# Mutating a minibinder against a galactoside O-acetyltransferase

The target was galactoside O-acetyltransferase, possibly just one domain of it, from candidate division KSB1 bacterium RBG_16_48_16: MTNVQIGEGTVINRNLVISDDYEPLVSIGERVAISPNVTLIAASAPNNSLVARFPGIGSSIIKKAAIRIEDDAWIGANVTILPGLTIGRCSVIGAGSVVTKNIPAGVIACGVPAKVIKKIAEFERENTS

We began with this 63-residue minibinder: EFEYLKERALKIAKEIGKHNANSLQIMLNDKKGKQYTFFIEVIDGKPIILKVDDGDEIRELSP

Backbone model:
Amino acid sequence: MTNVQIGEGTVINRNLVISDDYEPLVSIGERVAISPNVTLIAASAPNNSLVARFPGIGSSIIKKAAIRIEDDAWIGANVTILPGLTIGRCSVIGAGSVVTKNIPAGVIACGVPAKVIKKIAEFERENTS
Amino acid sequence: EFEYLKERALKIAKEIGKHNANSLQIMLNDKKGKQYTFFIEVIDGKPIILKVDDGDEIRELSP
């Protein structure tokens, strides 16, 4: 696989920004809804800045790690997803959020940083019956 | 390295374009960590690179 994986039925709106690496690190599942101005950062390094050479900063801030958006997730407008994170199946990320931790399946999360605010009851019923 | 990354950016944009996207920024690193930003419009499913920022200069590309 030398390309971004995007599942069937996924709709991607205007101004998607993907920061990837030499090898592909971004995958998007099936029937995902990505709103306008979403940014996926799988690789990040401030190579032009002295701060990148500080020992306490380089290992904790410079990241190259896979981003996965699982099936049926809904990513709101102006959301930023940081390296190494998974958005679980059927989850909703509120507009303007910055996702800094994995998001479980079947939840609504929002904010900067994004926090889970609600479990989606319909998801629970479908996954227990 | 640049020609490989250019072709990779076009493949990514073509795949994304199947999903109704029409404007994209795709940032890719070469093996040495140099970042290239490809500014792409997808028109009728066809990706067109408008310009490339290689960190030193911006190159405008014609269709």

The site lay near the target's N-terminus. The binder's first strand paired with the backbone of target Leu16 through Asp20, while its first helix lay across target Val4, Ile6 and Ile12 and reached Tyr22. Every structure and binding outcome here came from computation, and none was measured.

## 1. Position 22

Our first mutation, asparagine 22 to serine, was predicted to be tolerated, with no real gain. The asparagine had rested against target Arg14, which the shorter serine only grazed, so that loop contact seemed to matter little. We kept the starting design.

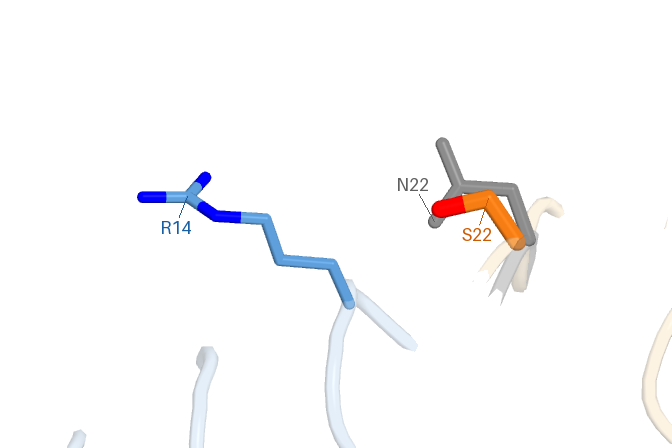
Asparagine 22 to serine near target Arg14, with the old side chain gray, the new one orange and target residues blue. Each close-up shows one of several predicted models, with close polar atoms joined by dashes; some don't hold up in repeat predictions, and the text doesn't count them.

## 2. Positions 19 and 29

Histidine 19 to glycine, together with asparagine 29 to arginine, was expected to make little difference. Glycine gave up the histidine's packing on target Ile6, Thr10 and Ile12, along with its hydrogen bonds. Arginine traded a hydrogen bond to target Asp21 for bonds to Ser19 and the backbones of Asp20 and Ala43. Gains may have offset losses, and neither mutation was kept.

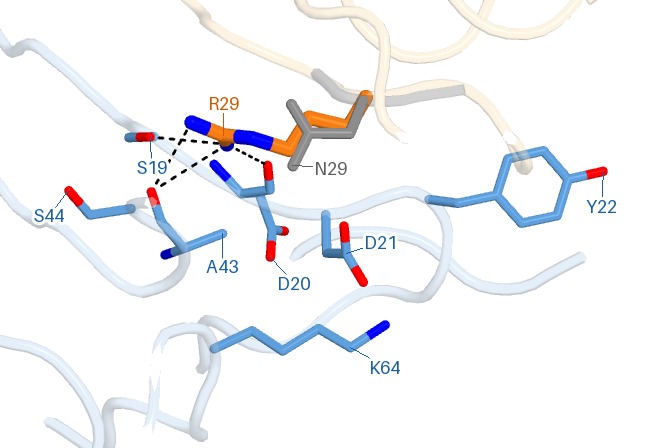
Asparagine 29 to arginine among target Ser19, Asp20, Asp21, Tyr22 and Ala43.

## 3. Position 35

Predicted binding hardly moved with glutamine 35 to serine. On the binder's second strand, the glutamine had only brushed target Ser19, and serine made no lasting contact. There was apparently little to lose, and the glutamine stayed.

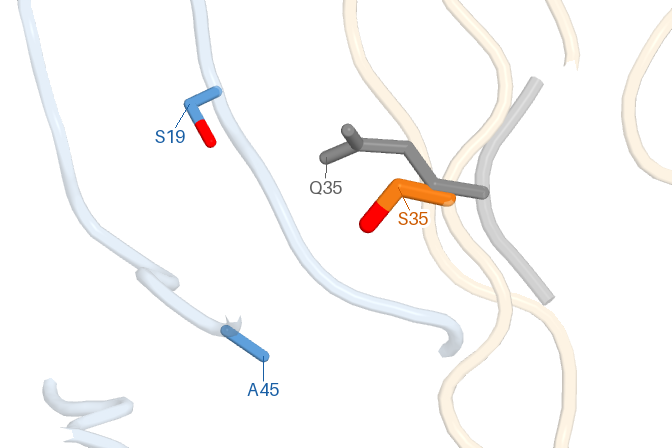
Glutamine 35 to serine near target Ser19 and Ala45.

## 4. Positions 12 and 22

Next came isoleucine 12 to leucine with asparagine 22 to glutamine, a pair expected neither to help nor to hurt. Leucine kept the hydrophobic contact with target Val4 but lost Asn3. Glutamine hydrogen-bonded to target Arg14, while neighboring binder Ser23 lost two bonds to target Asn15. This looked like an even trade, and we left it behind.

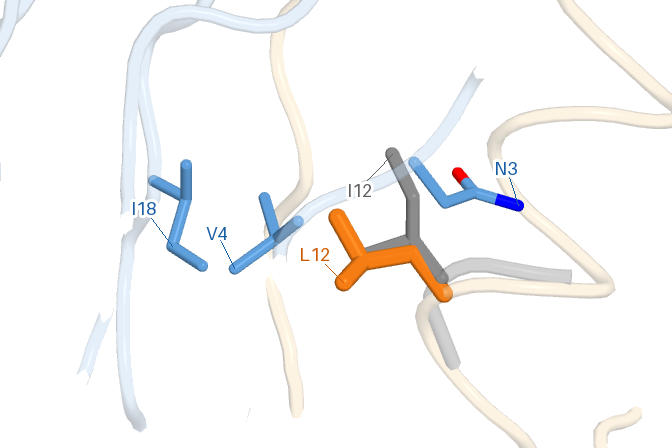
Isoleucine 12 to leucine beside target Asn3, Val4 and Ile18.

## 5. Position 21

Alanine 21 to leucine was expected to hurt. The alanine, in a binder loop, had sat against target Ile12 and shared a backbone hydrogen bond with it. The mutant could not be placed reliably, so crowding at this close approach was only a plausible explanation. Alanine stayed.

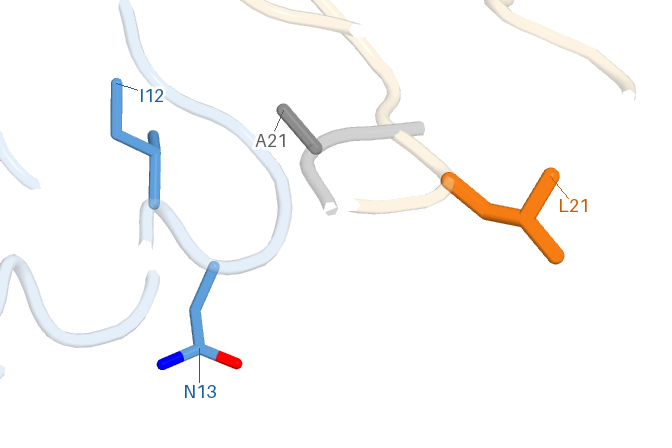
Alanine 21 to leucine, overlaid on the earlier design's pose beside target Ile12 and Asn13.

## 6. Positions 8 and 12

Changing both arginine 8 and isoleucine 12 to leucine was predicted to be neutral. The arginine's salt bridge to target Asp20 disappeared, as did its hydrogen bonds to the backbones of Asp21 and Tyr22. Both leucines lay against target Pro24, with binder Leu8 also touching target Tyr22 and binder Leu12 touching target Val4. Hydrophobic packing may have compensated, but the starting design remained the best design so far.

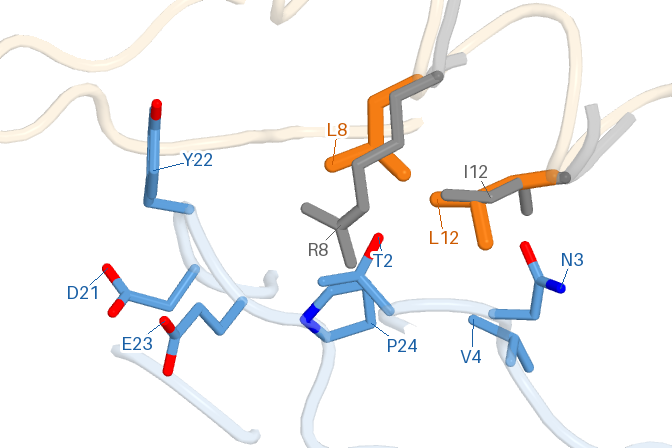
Arginine 8 to leucine and isoleucine 12 to leucine near target Val4, Tyr22 and Pro24.

## 7. Position 19

With histidine 19 to valine, the design was expected to be a weaker binder, and we set it aside. No dependable pose emerged to compare with the histidine's contacts on target Ile6, Thr10 and Ile12. Glycine had been tolerated here alongside binder Arg29, so either that arginine had compensated or branched valine suited this helix end poorly.

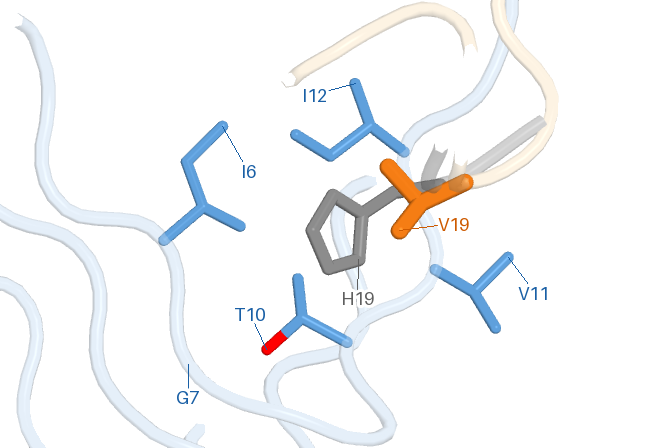
Histidine 19 to valine by target Ile6, Thr10 and Ile12.

## 8. Position 31

Lysine 31 to leucine was predicted to be tolerated, though no better, and was not kept. Both side chains leaned on target Tyr22 from a binder loop. The ring probably needed only a stretch of hydrocarbon, which either could supply.

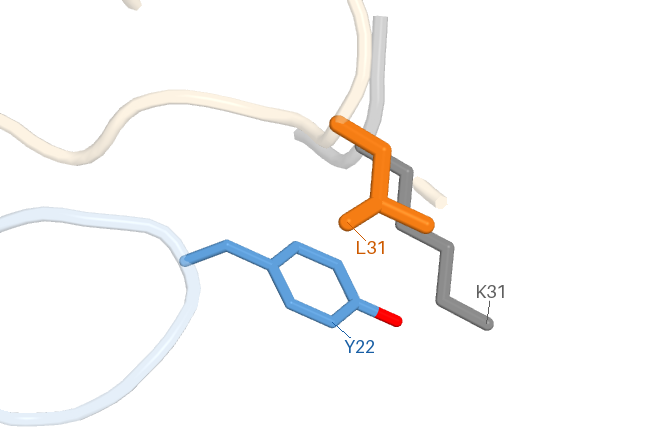
Lysine 31 to leucine against target Tyr22.

## 9. Position 26

Isoleucine 26 to phenylalanine was expected to help greatly. From the binder's first strand, isoleucine had scarcely reached target Ile18, whereas the larger ring packed against both Ile18 and Val4. Binder Leu24 also gained contact with target Ile18, although binder Ile16 lost some packing. The ring likely filled a hydrophobic gap, and this became the best design so far.

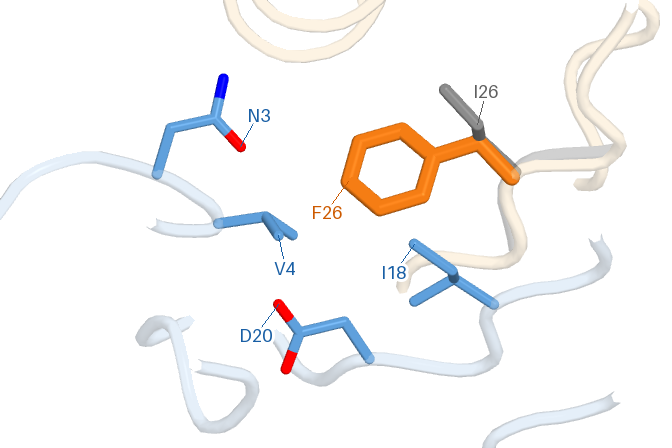
Isoleucine 26 to phenylalanine beside target Val4 and Ile18.

## 10. Position 5

On that new background, leucine 5 to glutamate was predicted to be severely damaging. The leucine had rested on target Tyr22, and the mutant's placement was uncertain. Presumably a carboxylate was a poor substitute beside an aromatic ring flanked by the target's acidic Asp21 and Glu23. We retained leucine.

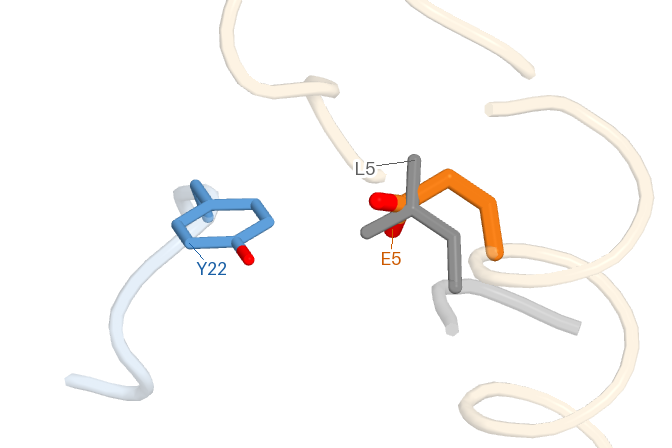
Leucine 5 to glutamate next to target Tyr22.

## 11. Position 21

Alanine 21 to serine was expected to give a weaker binder, so alanine stayed. Serine preserved both contacts with target Ile12 and added a hydrogen bond to the backbone of target Asn13, so the contacts did not explain the decline. Taken with the leucine result, this suggested a spot suited to something both small and nonpolar.

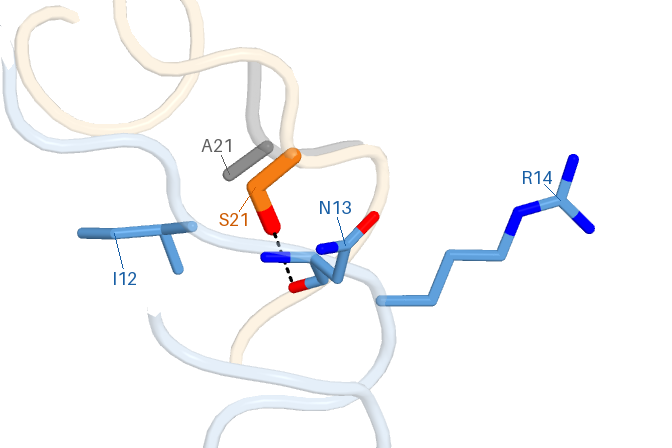
Alanine 21 to serine by target Ile12, Asn13 and Arg14.

## 12. Positions 26 and 28

Together, phenylalanine 26 to serine and leucine 28 to lysine were expected to hurt badly. Serine lost target Val4 and only skimmed Ile18. Lysine added a salt bridge to the leucine's contact with target Asp20, but binder Arg8 lost its own bridge to that aspartate. The missing ring and competition between positive charges could both have contributed. Neither mutation went forward.

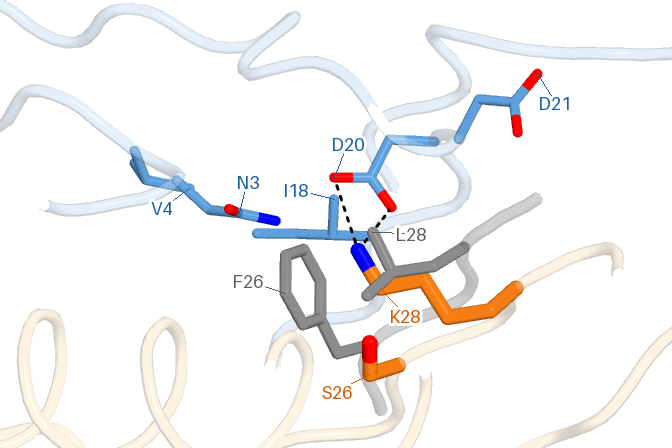
Phenylalanine 26 to serine and leucine 28 to lysine near target Val4, Ile18 and Asp20.

## 13. Position 15

Glutamate 15 to aspartate left predicted binding about where it was. Shortening this helix side chain kept its charge but nearly removed its contact with target Ile6, which suggested that the contact contributed little. Glutamate stayed.

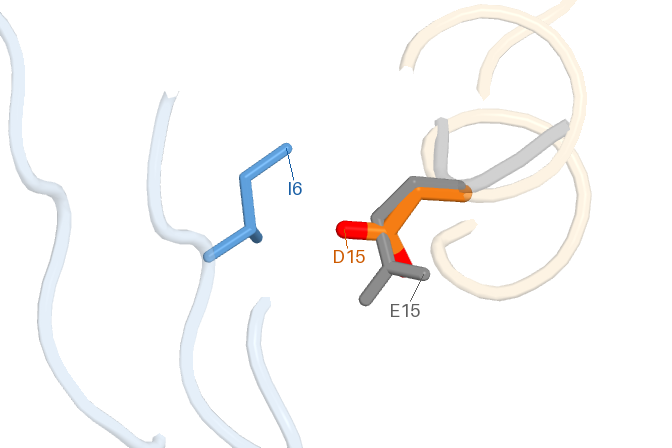
Glutamate 15 to aspartate near target Ile6.

## 14. Positions 15 and 22

Combining glutamate 15 to lysine with asparagine 22 to serine was predicted to be advantageous, giving a new best design so far. Lysine lay on target Ile6 as glutamate had, and serine, like asparagine, just brushed target Arg14. These contacts offered little explanation. The charge reversal may have suited the acidic target, but lysine was never tried alone, and serine's neutral result came before binder Phe26 was present.

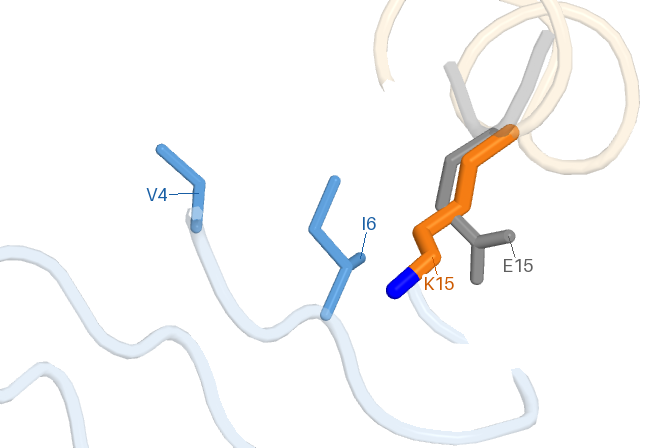
Glutamate 15 to lysine beside target Val4 and Ile6.

## 15. Position 23

Serine 23 to asparagine was expected to make a stronger binder, and we carried it forward. On the binder's first strand, both residues hydrogen-bonded to the side chain and backbone of target Asn15. Elsewhere, binder Asn20 gained contact with target Val11, and binder Arg8 regained target Pro24. The amide may have seated the binder better, though its own contacts did not show why.

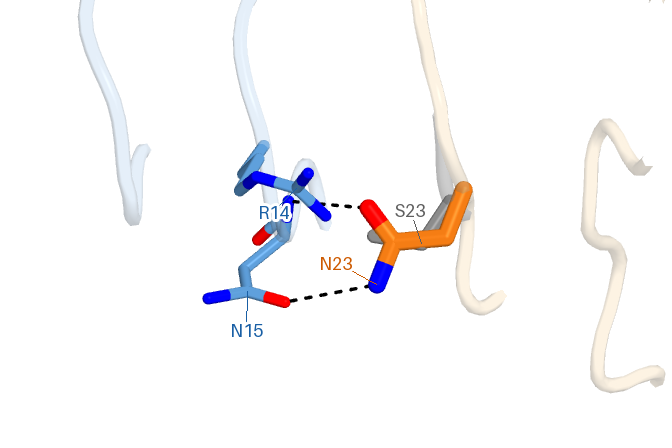
Serine 23 to asparagine by target Arg14 and Asn15.

## 16. Position 8

Arginine 8 to phenylalanine was predicted to be highly damaging and was dropped. The ring touched only target Pro24, losing the salt bridge to Asp20 and hydrogen bonds to Asn3, Asp21 and Tyr22. Binder Phe26 also lost contact with target Val4. Since leucine had been tolerated here in an earlier double mutant, disruption by the bulky ring may have mattered alongside the lost polar contacts.

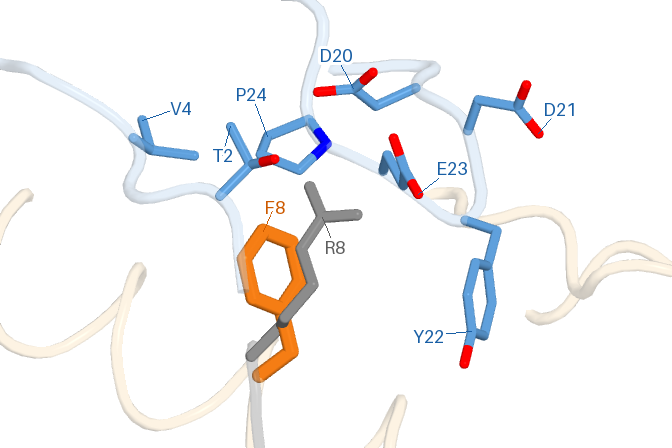
Arginine 8 to phenylalanine among target Val4, Asp20, Asp21, Tyr22 and Pro24.

## What this target wanted

The best design overall was design 15, which carried Lys15, Ser22, Asn23 and Phe26 and was expected to be a much stronger binder than the start: EFEYLKERALKIAKKIGKHNASNLQFMLNDKKGKQYTFFIEVIDGKPIILKVDDGDEIRELSP

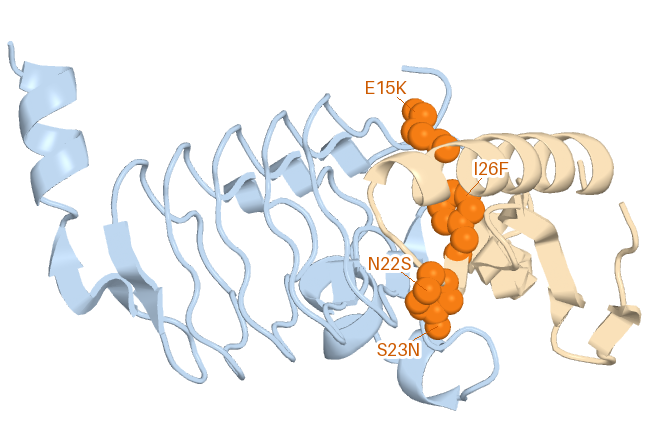
The final complex, with the target pale blue, the binder pale orange and side chains that differ from the start as orange spheres.

The modelled interface rested on backbone pairing, with binder Gln25, Met27 and Asn29 running along target Leu16 through Tyr22. Within that frame, the predictions most clearly favored a large hydrophobic side chain at binder position 26, with phenylalanine covering target Val4 and Ile18.

They also favored binder Leu5 against target Tyr22, a small nonpolar Ala21 against target Ile12, and an Asn23 amide bonding to target Asn15. Binder Arg8 suited the polar groups around target Asp20, binder His19 fitted against target Ile6, Thr10 and Ile12, and binder Lys15 and Ser22 were favored as a pair. Binder positions 12, 31 and 35 tolerated the substitutions tried.

The predictions argued against glutamate at binder position 5, phenylalanine at 8, valine at 19, leucine or serine at 21, and serine at 26 combined with lysine at 28.